Fitting a minibinder to a short-chain dehydrogenase

A phenylalanine on one helix of a short-chain dehydrogenase from Caballeronia arvi is the landmark of this binding site. Beside it runs a strand whose backbone is open to hydrogen bonding, and beyond that lies another helix. Every structure and every change in binding described here came from computation, not experiment.

The target sequence: MDVNYFGTLAMTRAFAPALARTHGSAMLNMLSMLALVSLPMAATYSASKAAALSLTRSVRAEFEAQGTQVVGVLAVQTETEMGGKLPEPRMTPQEVVNDALDAIEAGISDEIVAGSQSRGVHQAFIADPKGLQAKMSTRLPQRG

The starting 63-residue minibinder: MYYIIFRPMSKRIAVIFDTEESRKIFEKSLKRYIEKNKEETKIPIRSPEDLSKLPKYIKELLE

Backbone model:
């Protein structure tokens, strides 16, 4: 496990006391659709997001007693992670923020799928998880 | 790790990011959301270099 997993755990533990003192608190963990399927070209990233999802589920149970919502945000990659040079149209950061905050307002403490493109991928995963993984697995890393 | 703490709807919300760029992008969209739907939320933005040492102003903001 790498920096994403341990960093998420450390930050979660650091914020827990402060959030516990506040009536009506929430934590958003920014995950990825790669938490559900592995992209072999990005194997370490995929593994770190899968581990972060598992951690999010455990933290949700822990924070229930203090009344803190824990929302795991599943989304496809946006323009931001790769320097903003991807073609348009694609999912915007505004969709992610809108969906995440709507979920908190609705009292949701669960994973959400943020953004229309993410929901399409999620539907494909639900319909045929092995098929989606097989498709992702056609994208292999270059032999170094 | 990077984070934002803000307080719409009388809730305190913490968001955690793995890169500064994703935090910046989220924050820009968050400010737009707040402007349309909520007023007067201050957002302290910091990147903790040592996760065991949260800044004092974060503790005060959460209090």
């Amino acid at each position: 496990m790498d920096v994403n997993y341990f960093g998420t755990l450390a930050m979660t533990r650091a914020f827990a006391p402060a959030l516990a003192r506040t009536h009506g608190s929430a934590m958003l963990n920014m995950l990825s659709m790669l938490a559900l399927v592995s992209l072999p070209m990005a194997a370490t990233y995929s593994a770190s997001k899968a581990a972060a999802l598992s951690l999010t589920r455990s933290v949700r149970a822990e924070f229930e007693a203090q009344g803190t919502q824990v929302v795991g945000v599943l989304a496809v990659q946006t323009e931001t992670e790769m320097g903003g040079k991807l073609p348009e149209p694609r999912m915007t950061p505004q969709e992610v923020v809108n969906d995440a905050l709507d979920a908190i307002e609705a009292g949701i403490s669960d994973e959400i799928v943020a953004g229309s493109q993410s929901r399409g991928v999620h539907q494909a995963f639900i319909a045929d998880p092995k098929g989606l993984q097989a498709k992702m697995s056609t994208r292999l890393p270059q032999r170094g | 790790m990077y984070y934002i703490i803000f307080r719409p709807m009388s809730k305190r919300i913490a968001v955690i990011f793995d890169t500064e760029e994703s935090r910046k992008i989220f924050e820009k969209s968050l400010k737009r959301y707040i402007e349309k739907n909520k007023e007067e939320t201050k957002i302290p933005i910091r990147s903790p270099e040592d996760l065991s040492k949260l800044p004092k102003y974060i503790k005060e903001l959460l209090e």

The binder paired its second strand with the target's strand at Ala26 and Leu28. Its first helix lay against target Val97 and Leu101, while its first strand and second helix met the phenylalanine, target Phe15. Each trial edited the best binder so far, called the parent sequence.

The first trial made A14V and S29A, and predicted affinity increased. On the pairing strand, Val14 kept alanine's backbone hydrogen bonds and its contact with target Phe15, and valine generally suits strands better. In the first helix, Ala29 gave up serine's hydrogen bonding to target Gln94 but added contact with target Pro93. Either edit could have helped, and both were kept.

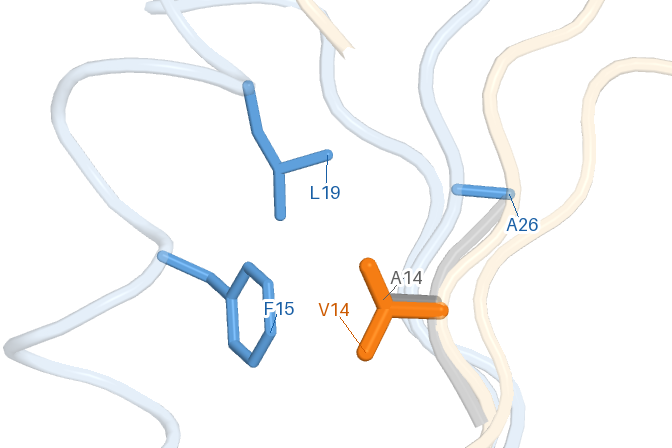
A14V beside target Phe15, Leu19 and Ala26, with the old side chain gray, the new one orange and target residues blue. These views use one predicted model apiece and draw its polar contacts as dashes; the text counts only contacts that most of the models share.

I13W with I16W was predicted to be deleterious. These pairing-strand isoleucines had touched target Ile104 and target Met11 and Met27, respectively. With tryptophans there, the binder could not be placed reliably. The rings may have been too bulky, and the parent sequence stood.

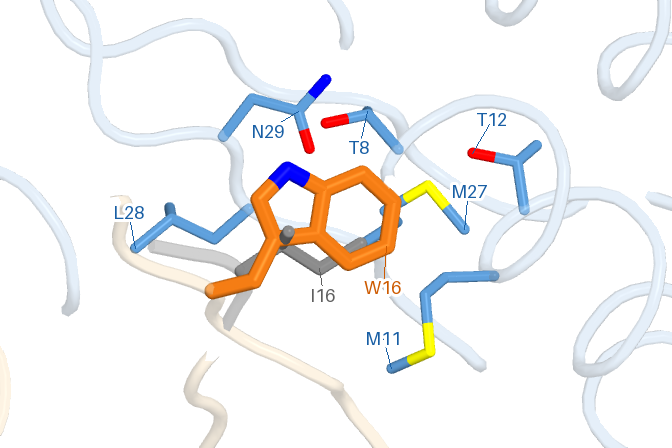
I16W near target Met11, Met27 and Leu28.

Next came R12P and V15I, which together were superior by the score. Pro12, early in the pairing strand, lost arginine's backbone hydrogen bond to target Gly24, kept the one to target Ala26 and gained contact with target Ser25. Ile15 met target Leu28 and Met30 as valine had, with slightly more hydrocarbon to bury. Both joined the parent sequence.

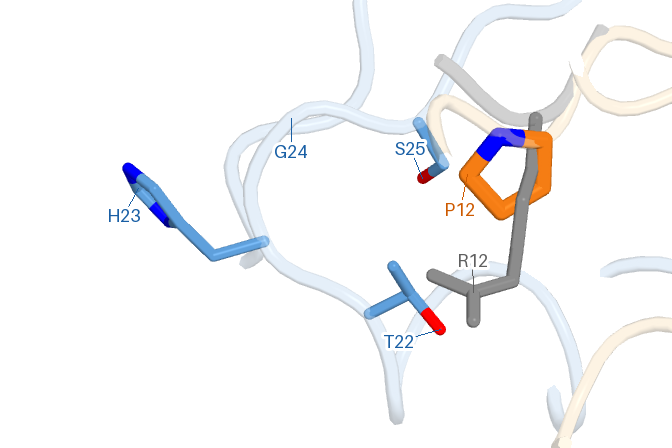
R12P beside target Thr22, Gly24 and Ser25.

Combining I13L and V14M left predicted affinity about unchanged. Leu13 touched target Ala26 and Ile104 just as isoleucine had, and Met14 retained the backbone pairing and target Phe15 while losing target Leu19. Neither was adopted.

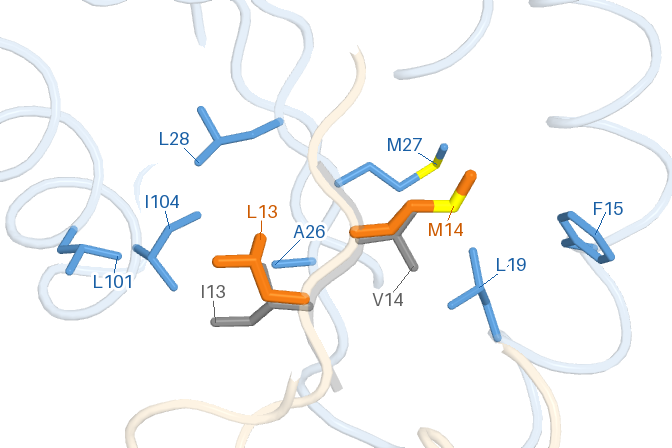
V14M and I13L among target Phe15, Leu19, Ala26 and Ile104.

P8F and I13T were predicted to be beneficial. Pro8, in the first strand, had made no consistent contact, whereas Phe8 reached target Leu101 and Ile104. Thr13 only grazed the surface isoleucine had covered. An aromatic ring on that hydrophobic patch seems the likelier source of the gain, though the edits were not separated. Both carried forward.

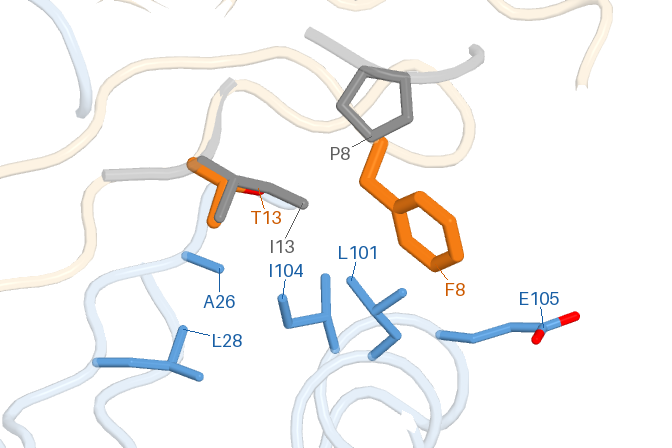
I13T and P8F near target Ala26, Leu28, Leu101 and Ile104.

I5L, in the first strand, was predicted to be neutral. Leucine rested against target Phe15 as the similarly sized isoleucine had, and the parent sequence stayed.

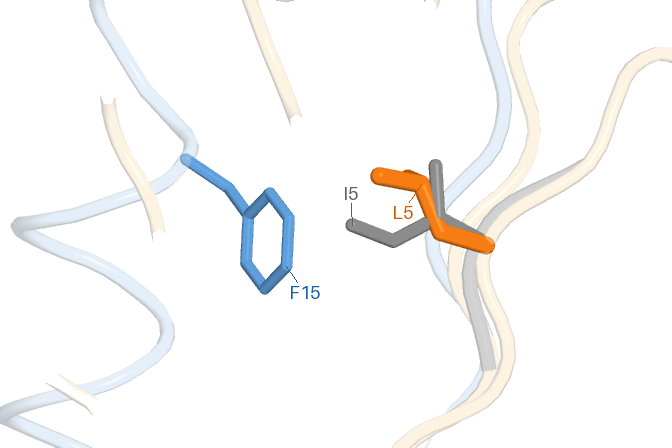
I5L next to target Phe15.

With M9R, predicted affinity increased. Methionine in the loop between the binder's strands had simply leaned on target Glu105, but arginine formed a salt bridge with it. Giving that carboxylate a positive partner plausibly explains the improvement, and Arg9 was kept.

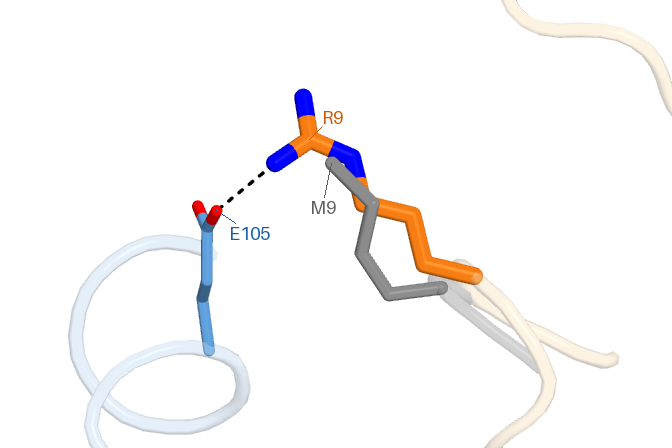
M9R next to target Glu105.

F17I and D18M proved inferior by the score. Phe17 had touched target Met30, and Asp18 had formed a salt bridge with target Lys49. The binder shifted, with Ile17 now making the backbone bonds to target Leu28 and Met30 that had belonged to Ile16, and Met18 meeting target Met30. The slipped pairing and lost salt bridge may both have cost something, and the edits were dropped.

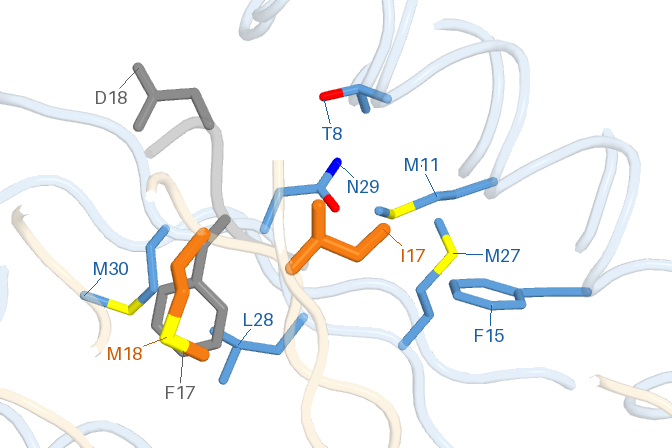
F17I and D18M near target Met11, Met27, Leu28 and Met30, with the old binder laid onto the new pose.

Predicted affinity decreased with F6V, R9Q, L54M and I58F. Val6, in the first strand, lost phenylalanine's contact with target Leu101, and uncharged Gln9 lost the salt bridge to target Glu105. In the second helix, Met54 and Phe58 stayed on target Phe15 and added target Ala14 and Leu19, respectively. The losses apparently outweighed these additions, and all four were discarded.

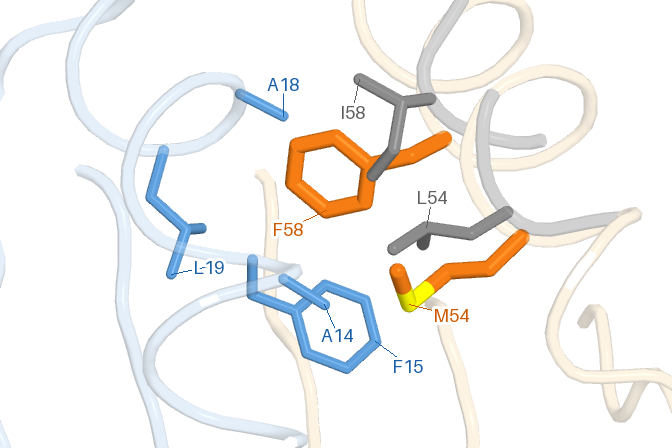
I58F and L54M around target Ala14, Phe15, Ala18 and Leu19.

The set F8R, P12R, I16L and I58V came out about level by the score. Arg8 still touched target Leu101, though not target Ile104, and Arg12 lost target Ser25. Leu16 kept its backbone bonds while trading target Met27 for Met11, and Val58 held target Phe15 but lost target Ala18. The contacts do not show why these losses were tolerated. The parent sequence remained.

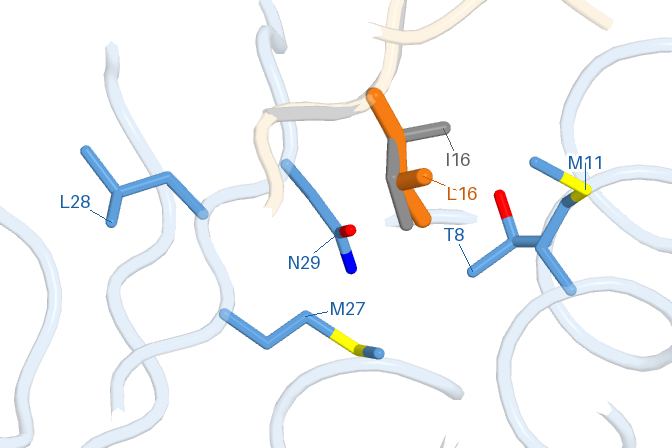
I16L near target Met11, Met27 and Leu28.

F8K alone was predicted to be deleterious and was not kept. Lysine left target Leu101 and Ile104 and merely brushed target Glu105. Since arginine had stayed on target Leu101 in a neutral combination, covering that leucine may matter more than the side chain's charge.

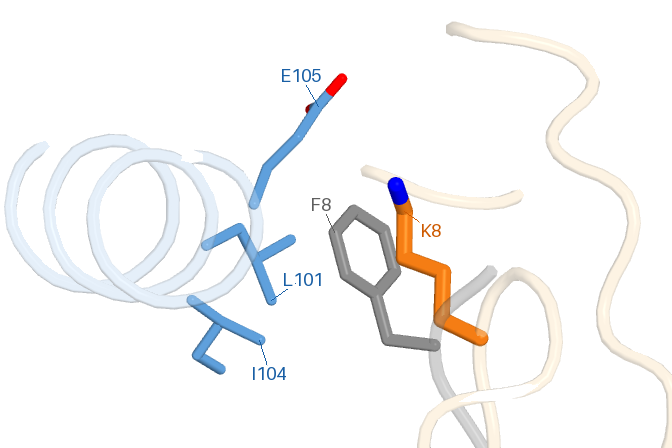
F8K near target Leu101, Ile104 and Glu105.

K11V, E39I, L51I and L54V together raised predicted affinity. At the start of the pairing strand, Val11 gave up lysine's hydrogen bonds to target Gln69 and the backbone of target Ile104, but lay against target Ser25 and Ile104. In the second helix, Ile51 and Val54 both gained contact with target Met11, and Val54 stayed on target Phe15. Loop position 39 had no lasting contact before or after. Better hydrophobic packing is a reasonable guess, and all four entered the parent sequence.

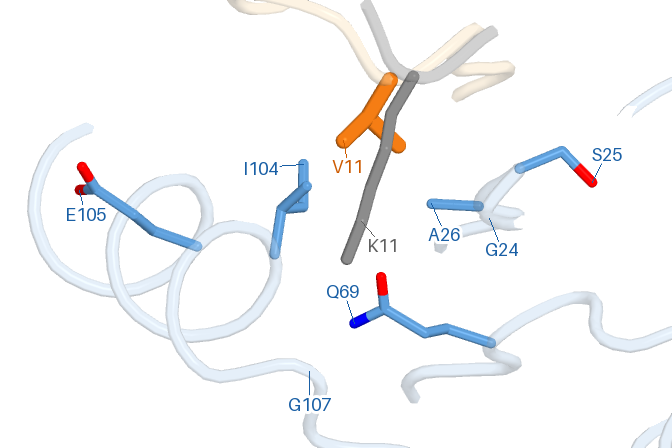
K11V among target Gly24, Ser25, Gln69 and Ile104.

I5L was tried again on this parent sequence, and predicted affinity decreased. Ile5 no longer touched the target consistently, while Leu5 reached target Phe15. The contacts do not explain the drop, and isoleucine stayed.

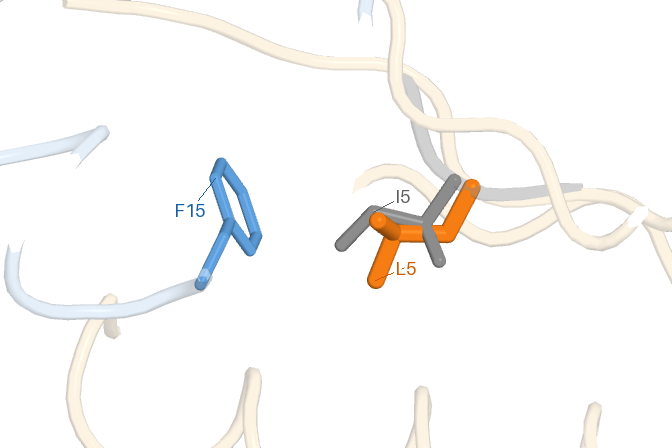
I5L beside target Phe15.

Y3E, I16V, L30K and R32N brought a large decrease in predicted affinity. Glu3, in the first strand, lost tyrosine's contact with target Phe15, and Val16 traded target Met27 for Met11. In the first helix, Lys30 lost leucine's contact with target Val97, while Asn32 hydrogen bonded to target Gln94, which arginine had only skimmed. The whole binder shifted. Putting charges against hydrophobic surface may have been the problem, though no single edit can be blamed, and none was kept.

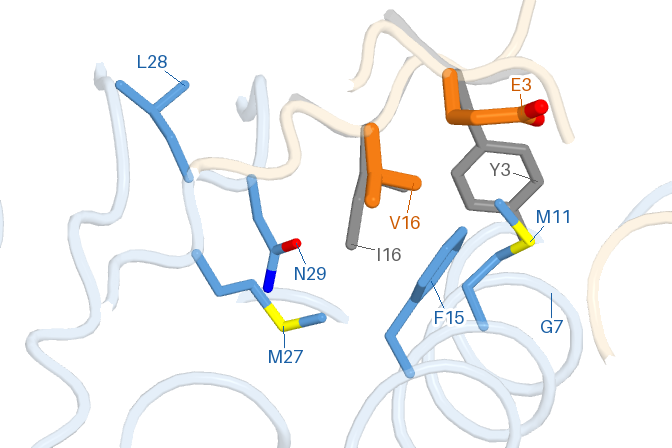
I16V and Y3E near target Met11, Phe15 and Met27.

The pair L62S and E63N was superior by the score. At the end of the second helix, leucine had touched target Ala18, Arg21 and Thr22, whereas Ser62 only grazed the latter two. Position 63 stayed clear of the target. Binder Pro55 gained contact with target Phe15, but the contacts offer no clear explanation. Both edits were retained.

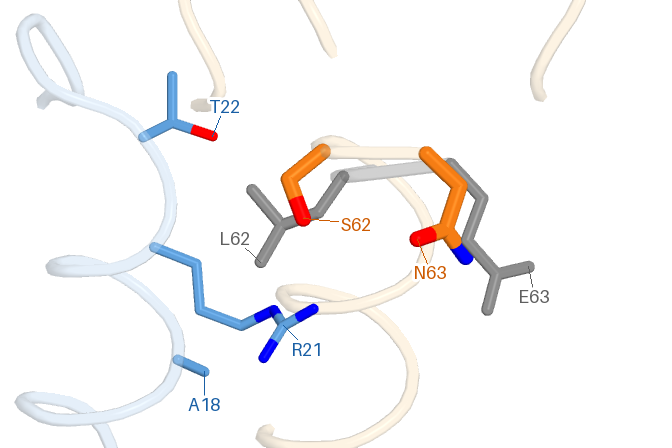
L62S and E63N near target Ala18, Arg21 and Thr22.

M1D with A29N was predicted to be deleterious. Asp1 lost methionine's contact with target Asn4 and hardly reached target Met11. Asn29 kept alanine's contacts with target Pro93, Gln94 and Val97 and added a backbone hydrogen bond to target Gln94, while binder Pro55 left target Phe15. The extra bond evidently did not compensate, and both edits were dropped.

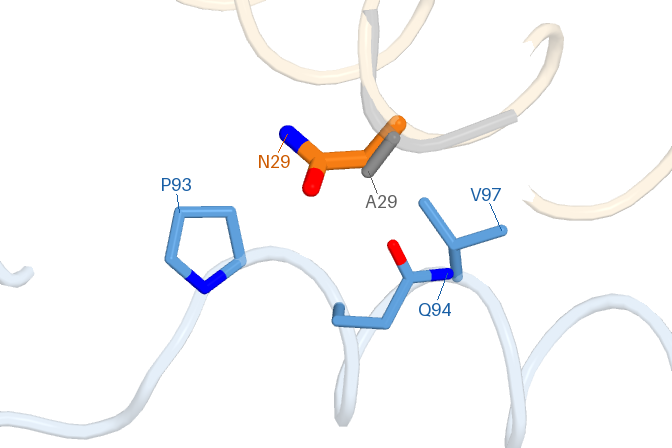
A29N against target Pro93, Gln94 and Val97.

The best design was therefore the one completed by L62S and E63N. It was far superior to the start by the score, with a confidently predicted interface.

Its sequence: MYYIIFRFRSVPTVIIFDTEESRKIFEKALKRYIEKNKIETKIPIRSPEDISKVPKYIKELSN

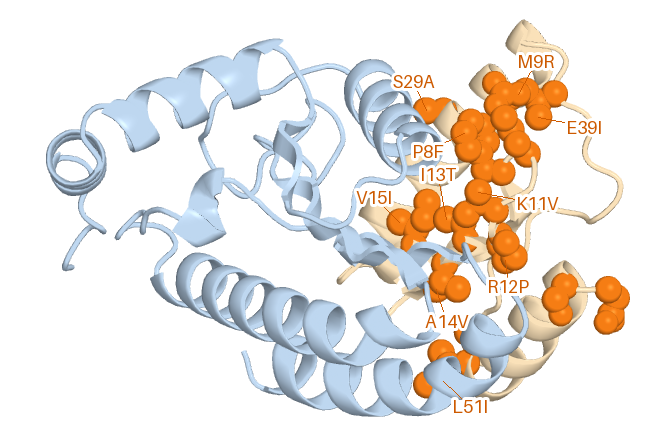
The final complex, with the target pale blue, the binder pale orange and side chains that differ from the start as orange spheres.

For this target, the predictions favor a binder strand paired with target Ala26, Leu28 and Met30, carrying medium-sized hydrophobic side chains such as Val14, Ile15 and Ile16, followed by Phe17. They favor nonpolar cover for target Phe15 and Met11, supplied by binder Tyr3, Ile51, Val54 and Ile58, and for target Val97, Leu101 and Ile104, supplied by binder Phe6, Phe8, Phe26, Leu30 and Tyr33, with a small Ala29 alongside. Charge fits where it has a partner: binder Arg9 with target Glu105, the only gain traced to a single edit, and binder Asp18 with target Lys49. The predictions argue against lysine at binder position 8 and, less certainly because the edits came in groups, against tryptophans in the pairing strand, charges at positions 3 and 30, and giving up either salt bridge.